A lone arginine, the only positively charged residue at the site, stands on a helix of the target, a relaxase/mobilization nuclease family protein from Cyanophyceae. Around it lie small and aliphatic side chains, polar and acidic groups, and loops with accessible backbone. The binder is a nanobody of 122 residues.

Target sequence: MIGKIKKGKSFAGLTKYILEKEEAELLCTNLAGETPQDFYRQLAATCQLNPRVESPVSHISLSFAPGERPYQQQLQEIVEGTLLGMGFDNCLYFAATHNDRNHFHLHIAASRINIDGECVSDW

Starting binder: QVQLQESGGGLVQAGGSLRLSCAAAGRTLSNFLIGWFRQAPGKEREFVGTMYLGRDFRYYADSVKGRFIISRDNAKNTVYLQMNSLKPEDTAVYYCAARDISKVRVFRLDYWGQGTQVTVSS

Predicted structure:
Amino acid sequence: MIGKIKKGKSFAGLTKYILEKEEAELLCTNLAGETPQDFYRQLAATCQLNPRVESPVSHISLSFAPGERPYQQQLQEIVEGTLLGMGFDNCLYFAATHNDRNHFHLHIAASRINIDGECVSDW
Amino acid sequence: QVQLQESGGGLVQAGGSLRLSCAAAGRTLSNFLIGWFRQAPGKEREFVGTMYLGRDFRYYADSVKGRFIISRDNAKNTVYLQMNSLKPEDTAVYYCAARDISKVRVFRLDYWGQGTQVTVSS
Repeated sequence: MIGKIKKGKSFAGLTKYILEKEEAELLCTNLAGETPQDFYRQLAATCQLNPRVESPVSHISLSFAPGERPYQQQLQEIVEGTLLGMGFDNCLYFAATHNDRNHFHLHIAASRINIDGECVSDW
Repeated sequence: QVQLQESGGGLVQAGGSLRLSCAAAGRTLSNFLIGWFRQAPGKEREFVGTMYLGRDFRYYADSVKGRFIISRDNAKNTVYLQMNSLKPEDTAVYYCAARDISKVRVFRLDYWGQGTQVTVSS
């Protein structure tokens, strides 16, 4: 399992990248609603809580070795552990899986601005 | 455990106003995200708006922005949806839902109310 973390500026761009693929499956989220538009508009609204954050988007991607396909409960535990370990307490997020022919991928889209208006530090 | 009960639905003329209530029982909603949803006959359920009860964070769908206002009464553990300038297109069953966001949990329970009918006549 190899992890990558990127910061960005467009919640809409990231959400479409993750969810508009045919193989994408929503795994878990703390967002309201059901559509990609519901998700990225809520994530983007967190920017109003702290407008000084220039790159509020966090994209966490986890790539699994060939043949490695964790069960849904294990994937949900991995999402929770990743977000807590990175200090995303009280942050809005969604997670989805991509299951291509050779590799299984887990994507997490999160706002770096939590509900209290605090930004997740990258030091 | 949280139980949600919507009330305040009814029949209203176009251009009129109505206030829905979402009363919570079981525990205080201090770290919850409250969502309002609606479902018109023959359509999929649609997001209306949301409020985080731990802070003054609100967000509305474009179709209702500027007309609907979410507010709260902490003493009554109740969230309101004030619906102004109502249109026939706003006719639907309205639901409130609560989600605990105090910690990242993959096993969070979503709590939903039973729904309240709003009918806007032309």

Every structure and every effect on binding described here comes from computation, with no experiment behind it. Numbering runs sequentially along each chain and follows no antibody scheme. All mutations are in the binder.

In the starting model, the arginine, target Arg41, forms a salt bridge with framework Asp62 and packs against Tyr59 of the binder's CDR2 loop. Nearby, binder Phe57 covers target Ala45, Thr46, Leu49 and Leu92. The CDR3 loop reaches from target Asn30 to the helix bearing Gln76 and Glu80.

## Variant 1: neighbors in CDR2

Arg58→Phe + Tyr59→Met is a predicted regression from the starting design. Binder Arg58 has no steady target contact, whereas Tyr59 packs on target Arg41 and Gln42. A flexible methionine may support those long side chains less well than a flat ring does, but the variant has no reliable pose in which to check this.

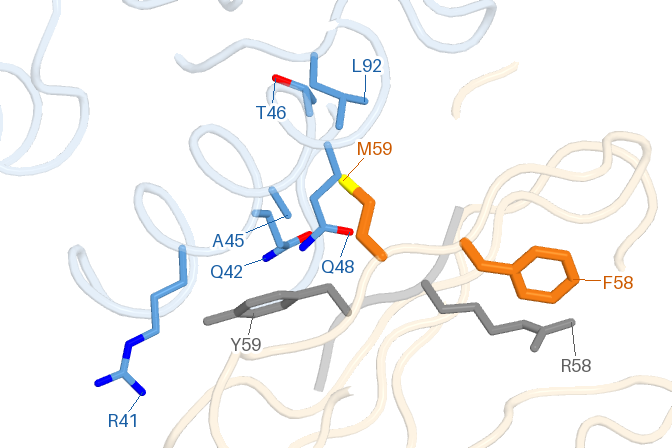
Arg58→Phe + Tyr59→Met near target Arg41, Gln42 and Ala45, with old side chains gray, new ones orange and target residues blue. Only one of the repeated predictions is pictured each time, with dashes for its possible hydrogen bonds; the text goes by what most predictions agree on, which may be fewer bonds.

## Variant 2: both ends of CDR3

After Arg99→Pro + Phe107→Leu, the binder is expected to bind more loosely. Binder Arg99 packs on target Asn30 and hydrogen-bonds to the backbone of Leu31, while Phe107 only grazes target Gln76. Proline cannot donate a hydrogen bond and also constrains the loop. Either could matter, though the new pose is uncertain and the leucine may contribute.

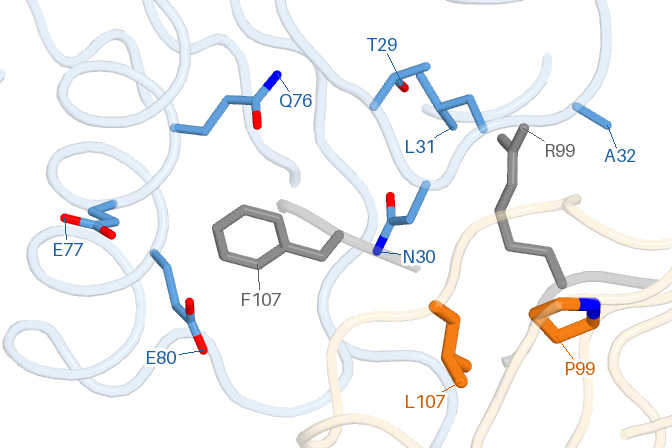
Arg99→Pro + Phe107→Leu laid onto the earlier pose, with target Asn30, Leu31 and Gln76.

## Variant 3: exchanging aromatic residues

For Tyr59→Arg + Phe107→Trp, the computed verdict is unfavorable. Binder position 59 trades its ring for a positive charge beside target Arg41, which could be repulsive. Tryptophan adds bulk where phenylalanine hardly meets the target. No dependable pose emerges to separate the two effects.

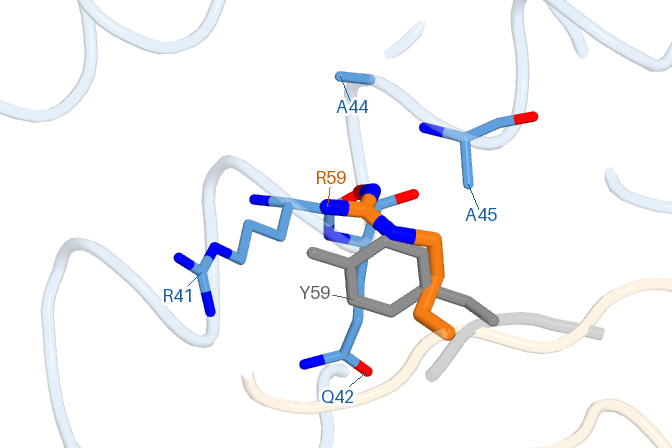
Tyr59→Arg beside target Arg41, Gln42 and Ala45.

## Variant 4: positions 55 and 59

Arg55→Ile + Tyr59→Asn is modelled as a step back. Binder Arg55 lies against target Ile115 and Asp116 and hydrogen-bonds to the latter's backbone. Isoleucine has no side-chain donor, and asparagine offers target Arg41 much less surface than tyrosine. Both are plausible costs, but the binder's placement is unresolved.

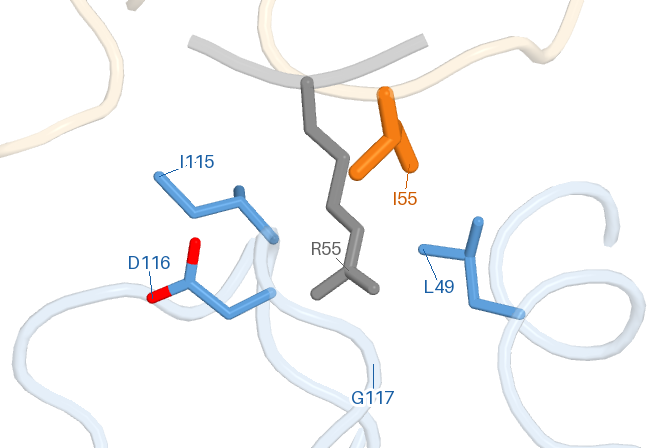
Arg55→Ile near target Leu49, Ile115 and Asp116.

## Variant 5: position 58

After Arg58→Met, the binder is predicted to bind much as before, and the starting design is retained. Neither side chain holds a steady contact with the target, so the charge here appears dispensable. This hints that the mutation at position 59 was the costlier one in the first variant, although phenylalanine at 58 is not tested alone.

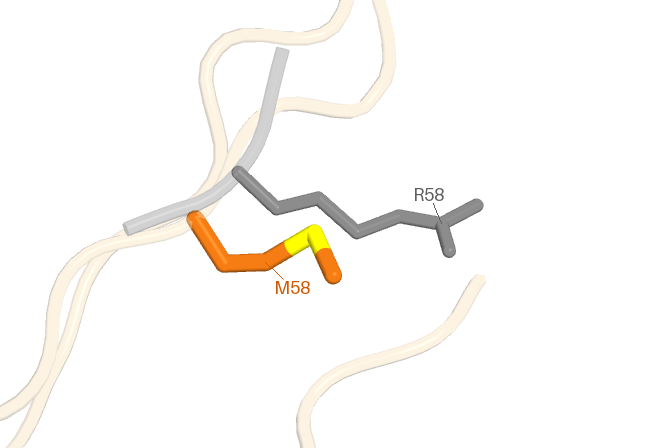
Arg58→Met, with no target residue close enough to be drawn.

## Variant 6: two tyrosines

The prediction for Tyr52→Phe + Tyr59→Gln is unfavorable. Binder Tyr52, which packs on target Ile115, loses only its hydroxyl, while position 59 loses its ring. The pose cannot be established. Four different replacements of Tyr59 now share this outcome, suggesting that its packing on target Arg41 and Gln42 matters, though each comes with a second mutation.

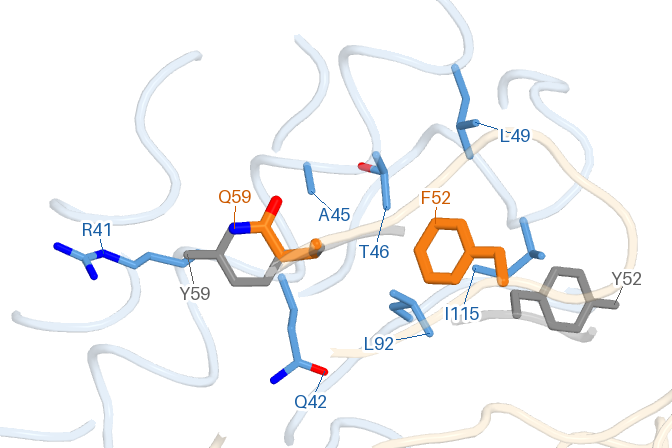
Tyr52→Phe + Tyr59→Gln laid onto the earlier pose, with target Arg41, Gln42 and Ile115.

## Variant 7: a hydroxyl and a proline

Phe57→Tyr + Phe107→Pro is a predicted improvement, and both mutations are carried forward. Binder Tyr57 keeps only target Ala45 from the patch that phenylalanine covered, and Pro107 makes no steady contact. Elsewhere, binder Arg108 gains packing on target Thr29, while binder Glu44 approaches the like charge of target Glu34. These contacts do not readily explain the gain. Proline may favor a useful CDR3 shape, but neither mutation is isolated.

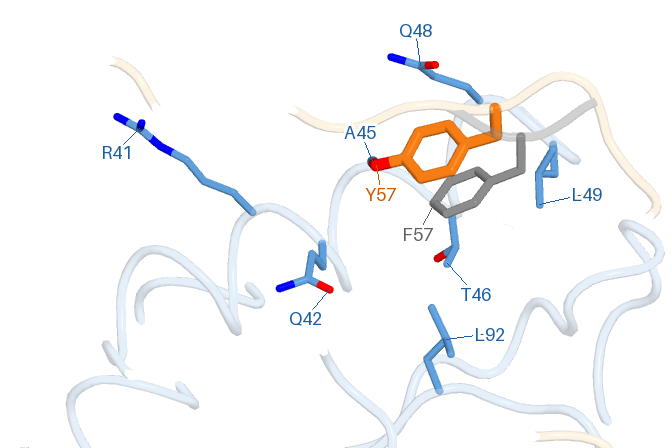
Phe57→Tyr among target Gln42, Ala45, Thr46, Leu49 and Leu92.

## Variant 8: positions 55 and 104

After Arg55→Asn + Val104→Thr, the binder is expected to bind far more loosely than the best design so far. Asparagine may be too short to keep binder Arg55's hydrogen bond to the backbone of target Asp116. Threonine matches valine in shape but brings a hydroxyl to a largely nonpolar contact with target Glu80, Leu83, Leu84 and Tyr93. Without a trustworthy pose, both explanations remain tentative.

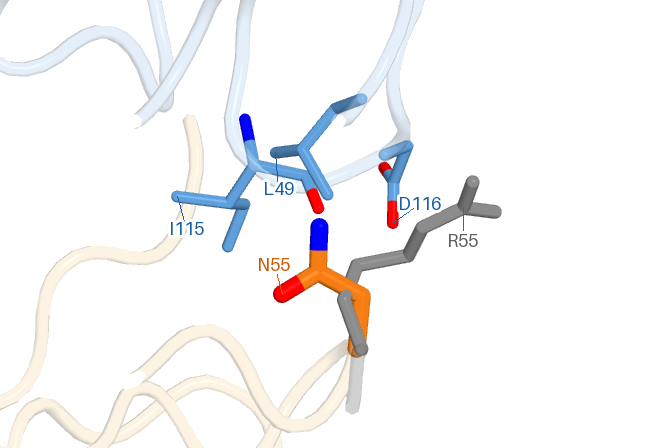
Arg55→Asn laid onto the earlier pose, near target Leu49, Ile115 and Asp116.

## Variant 9: a ring and a charge

Tyr52→His + Arg99→Lys receives a favorable prediction and becomes the best design so far. Binder Tyr52 had lost steady contact in the parent design, and the smaller His52 packs on target Ile115 again. Lys99 keeps the positive charge and packs on target Asn30 and Leu31, without arginine's hydrogen bond.

The pose shifts, bringing binder Phe47 onto target Gln42 and ending the close approach of the two glutamates. Binder Arg55 and Arg108 also lose hydrogen bonds to the target backbone. Better overall fit may outweigh those losses, and the credit belongs to the pair.

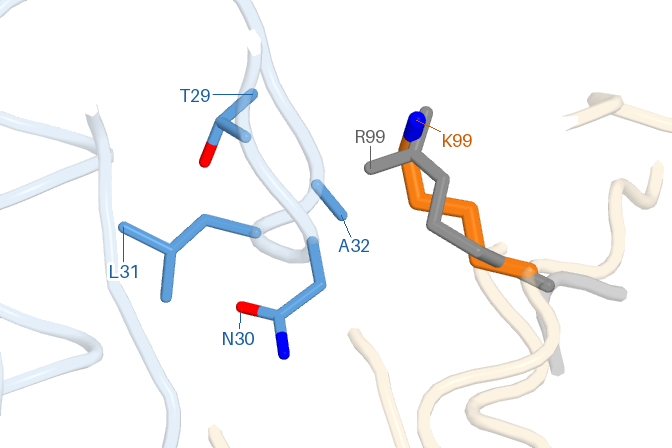
Arg99→Lys beside target Thr29, Asn30, Leu31 and Ala32.

## Variant 10: position 104

Val104→Arg is a large predicted regression. Binder Val104 packs on target Glu80, Leu83 and Leu84, whereas arginine only brushes Glu80 and forms no salt bridge. The loss of compact nonpolar packing is the likely cost: a nearby acid does not by itself make a good place for a positive charge.

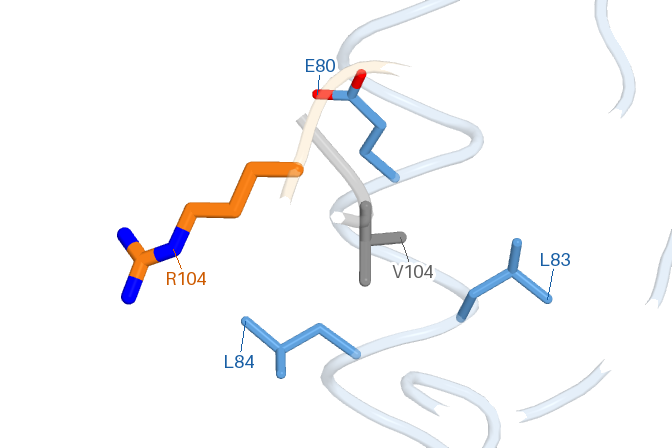
Val104→Arg near target Glu80, Leu83 and Leu84.

## Variant 11: two aliphatic residues

After Leu33→Asn + Ile101→Thr, modelled binding is much weaker. Binder Ile101 packs on target Asn30, Leu92 and Ile115, and Leu33 lightly touches the first two. Both replacements are more polar, which probably suits this partly hydrophobic surface poorly. The variant yields no convincing pose.

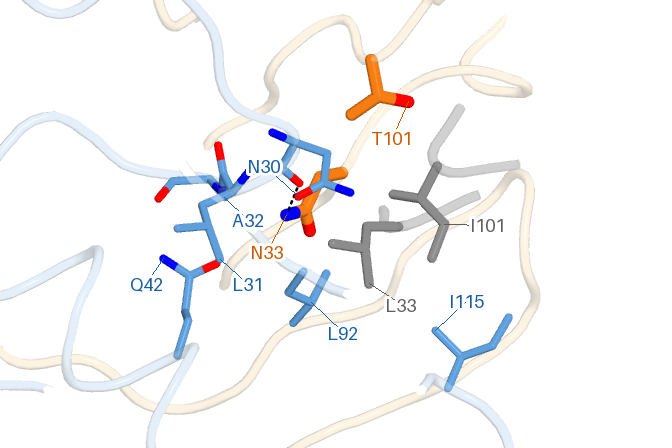
Leu33→Asn + Ile101→Thr near target Asn30, Leu92 and Ile115.

## Variant 12: position 106

The computed verdict on Val106→Gly is strongly favorable, and the mutation is kept. Binder Val106 packs on target Gln76 and makes a backbone hydrogen bond to Glu80. Glycine only skims target Leu27, Cys28, Thr29 and Gln76, but the pose shifts and other residues engage. Binder Thr50 packs on target Ala32, Lys99 hydrogen-bonds to the backbone of target Thr29, and Val104 reaches target Cys28. Removing the side chain seems to give CDR3 the room or flexibility to settle against this strand.

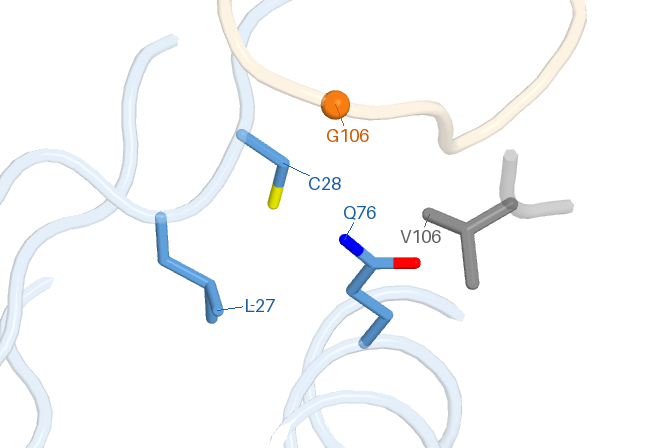
Val106→Gly near target Leu27, Cys28 and Gln76, with the old binder laid onto the new pose.

## Variant 13: neighbors in CDR3

Val104→Arg + Arg105→Leu is predicted to fall far behind the best design so far. Binder Val104 now packs on target Cys28, Gln76 and Glu80, while Arg105 makes only glancing contacts around the strand. No firm pose is found. Arginine at 104 was costly alone in the earlier pose and may suffice to explain this result, leaving the leucine's effect unknown.

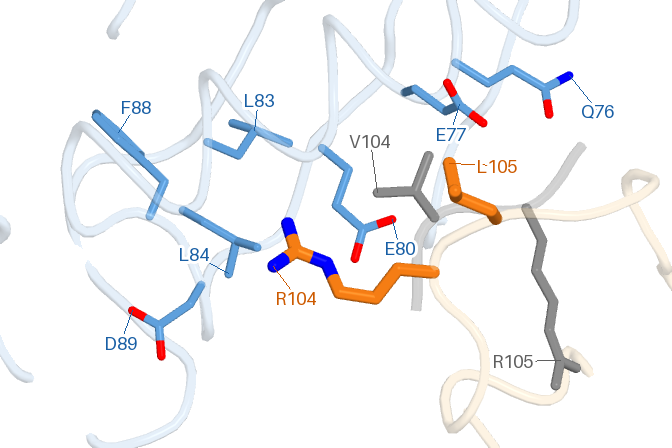
Val104→Arg + Arg105→Leu near target Gln76, Glu80, Leu83 and Leu84.

## Variant 14: positions 57 and 109

After Tyr57→Phe + Leu109→Met, the binder is expected to bind about as before, and neither mutation is adopted. In the current pose, binder Tyr57 packs on target Ala45, Thr46, Leu49, Leu92 and Ile115 and hydrogen-bonds to the backbone of Gln42. Phenylalanine gives up that bond and Ile115 but keeps the rest. Met109 rests on target Ala32 as leucine does.

Binder His52 gains target Leu92, while Lys99 loses target Thr29 and Asn30. Unless opposing effects cancel, the ring at 57 appears to matter more than its hydroxyl.

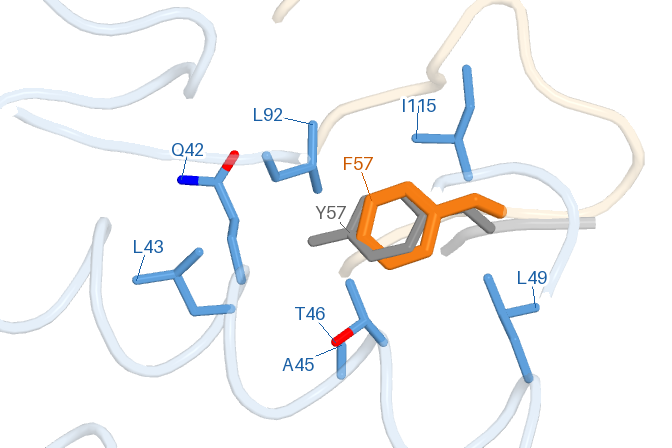
Tyr57→Phe among target Gln42, Ala45, Thr46, Leu49 and Leu92.

## Variant 15: position 33

For Leu33→Tyr, the prediction is strongly unfavorable. Binder Leu33 now packs on target Leu31 and Ala32, and with tyrosine the complex has no well-defined pose. The larger, rigid ring may crowd this loop. Taken with the earlier asparagine variant, the result suggests a need for a medium-sized nonpolar side chain.

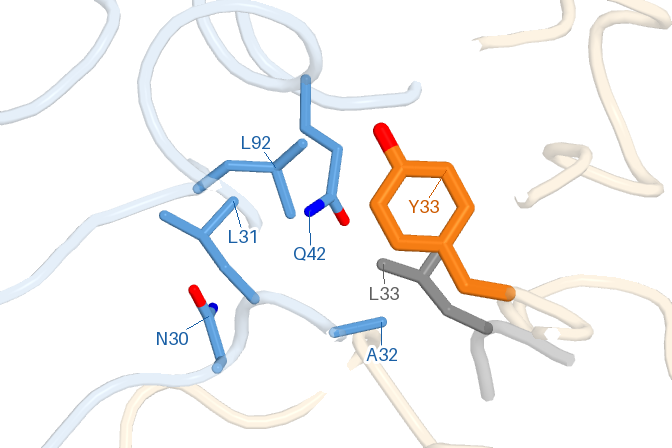
Leu33→Tyr beside target Asn30, Leu31 and Ala32.

## Variant 16: positions 57 and 58

Tyr57→Arg + Arg58→His is a large modelled setback. Binder Arg57 leaves the helical patch that tyrosine covered and hydrogen-bonds to the backbone of target Ile115 and Asp116. His58 loses arginine's faint contacts with target Ala45 and Gln48. As the pose shifts, binder Glu46 gains a salt bridge to target Arg41, but binder Phe47 leaves target Ala32 and Gly33. The new polar contacts apparently cannot make up for the lost aromatic packing.

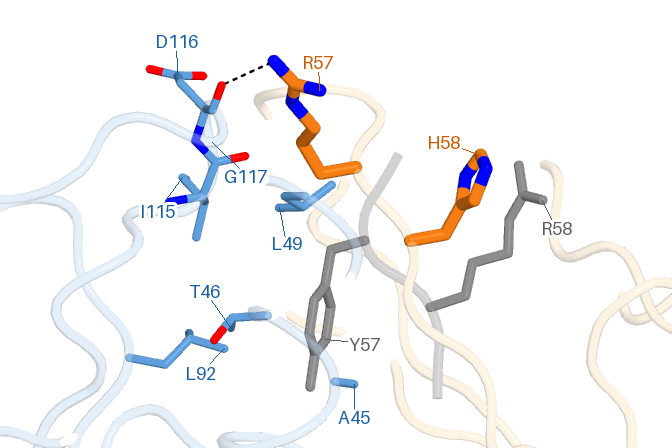
Tyr57→Arg + Arg58→His near target Ala45, Leu49, Ile115 and Asp116.

## Variant 17: tyrosines in two loops

After Asn31→Tyr + Gly106→Tyr, predicted binding is far looser. Binder position 31 swaps a marginal contact with target Asn90 for one with Ile115, and Tyr106 leaves the strand and merely grazes target Glu80. The shifted pose loses binder Thr50's packing on target Ala32, Phe37's on target Glu34, and Arg55's salt bridge to target Asp116. Bulk at 106 plausibly undoes the fit that glycine allowed, though Tyr31 may contribute.

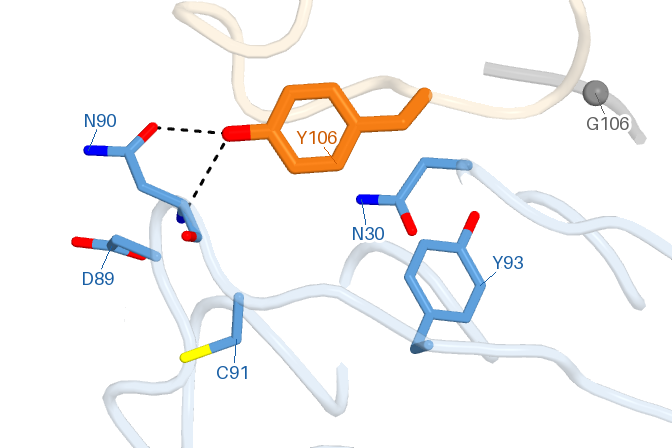
Gly106→Tyr with target Asn30, Asn90 and Tyr93, the old binder laid onto the new pose.

## Variant 18: small additions in CDR3

The computed verdict on Val104→Ile + Gly106→Ser is unfavorable. Binder Ile104 keeps target Gln76 and Glu80 but loses Cys28. Ser106 still brushes target Leu27 and Gln76, though no longer Cys28 or Thr29. Even a little added bulk may hold the loop off the strand, and either mutation could be responsible.

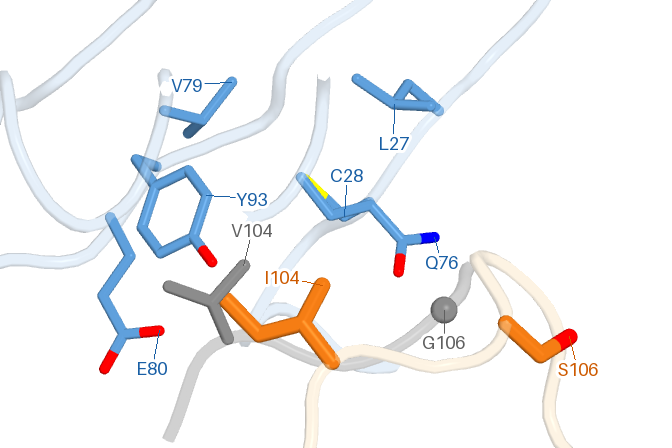
Val104→Ile + Gly106→Ser near target Leu27, Cys28, Gln76 and Glu80.

## What the target asks of a binder

The best design overall is variant 12, which carries Tyr52→His + Phe57→Tyr + Arg99→Lys + Val106→Gly + Phe107→Pro. Its interface is confidently modelled, and it is predicted to bind far better than the starting design.

Final binder: QVQLQESGGGLVQAGGSLRLSCAAAGRTLSNFLIGWFRQAPGKEREFVGTMHLGRDYRYYADSVKGRFIISRDNAKNTVYLQMNSLKPEDTAVYYCAAKDISKVRGPRLDYWGQGTQVTVSS

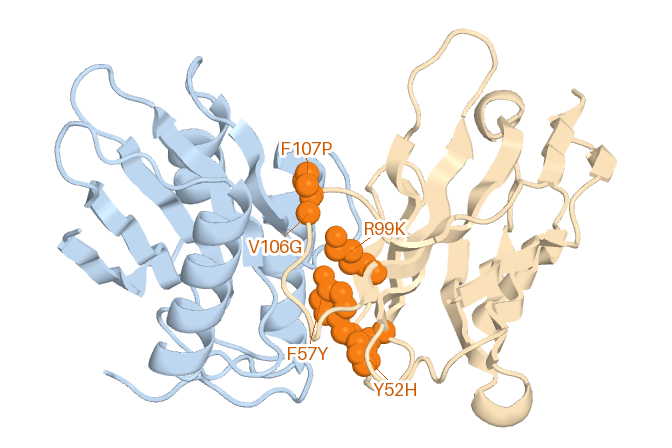
The whole final complex, with the target pale blue, the binder pale orange and side chains that differ from the start as orange spheres.

In CDR2, the predictions favor an aromatic ring at 57 over target Ala45, Thr46, Leu49 and Leu92, and tyrosine at 59 against target Arg41 and Gln42. His52 packs on target Ile115, and Arg55 pairs with target Asp116. These preferences rest on paired mutations. The framework adds contacts that no variant tests directly, including salt bridges from Asp62 to target Arg41 and from Arg45 to target Glu34.

In CDR3, the predictions favor a compact loop, with glycine at 106, valine at 104 against target Cys28, Gln76 and Glu80, and Pro107 on target Leu26 and Leu27. Lys99 supplies a hydrogen bond to the backbone of target Thr29. Medium-sized nonpolar residues suit binder positions 33 and 109, beside target Ala32, and 101, beside target Leu92 and Ile115.

The predictions argue most directly against arginine at 104, tyrosine at 33 and valine in place of glycine at 106. More tentatively, they discourage removing the rings at 57 and 59, shortening Arg55, or making the aliphatic contacts polar.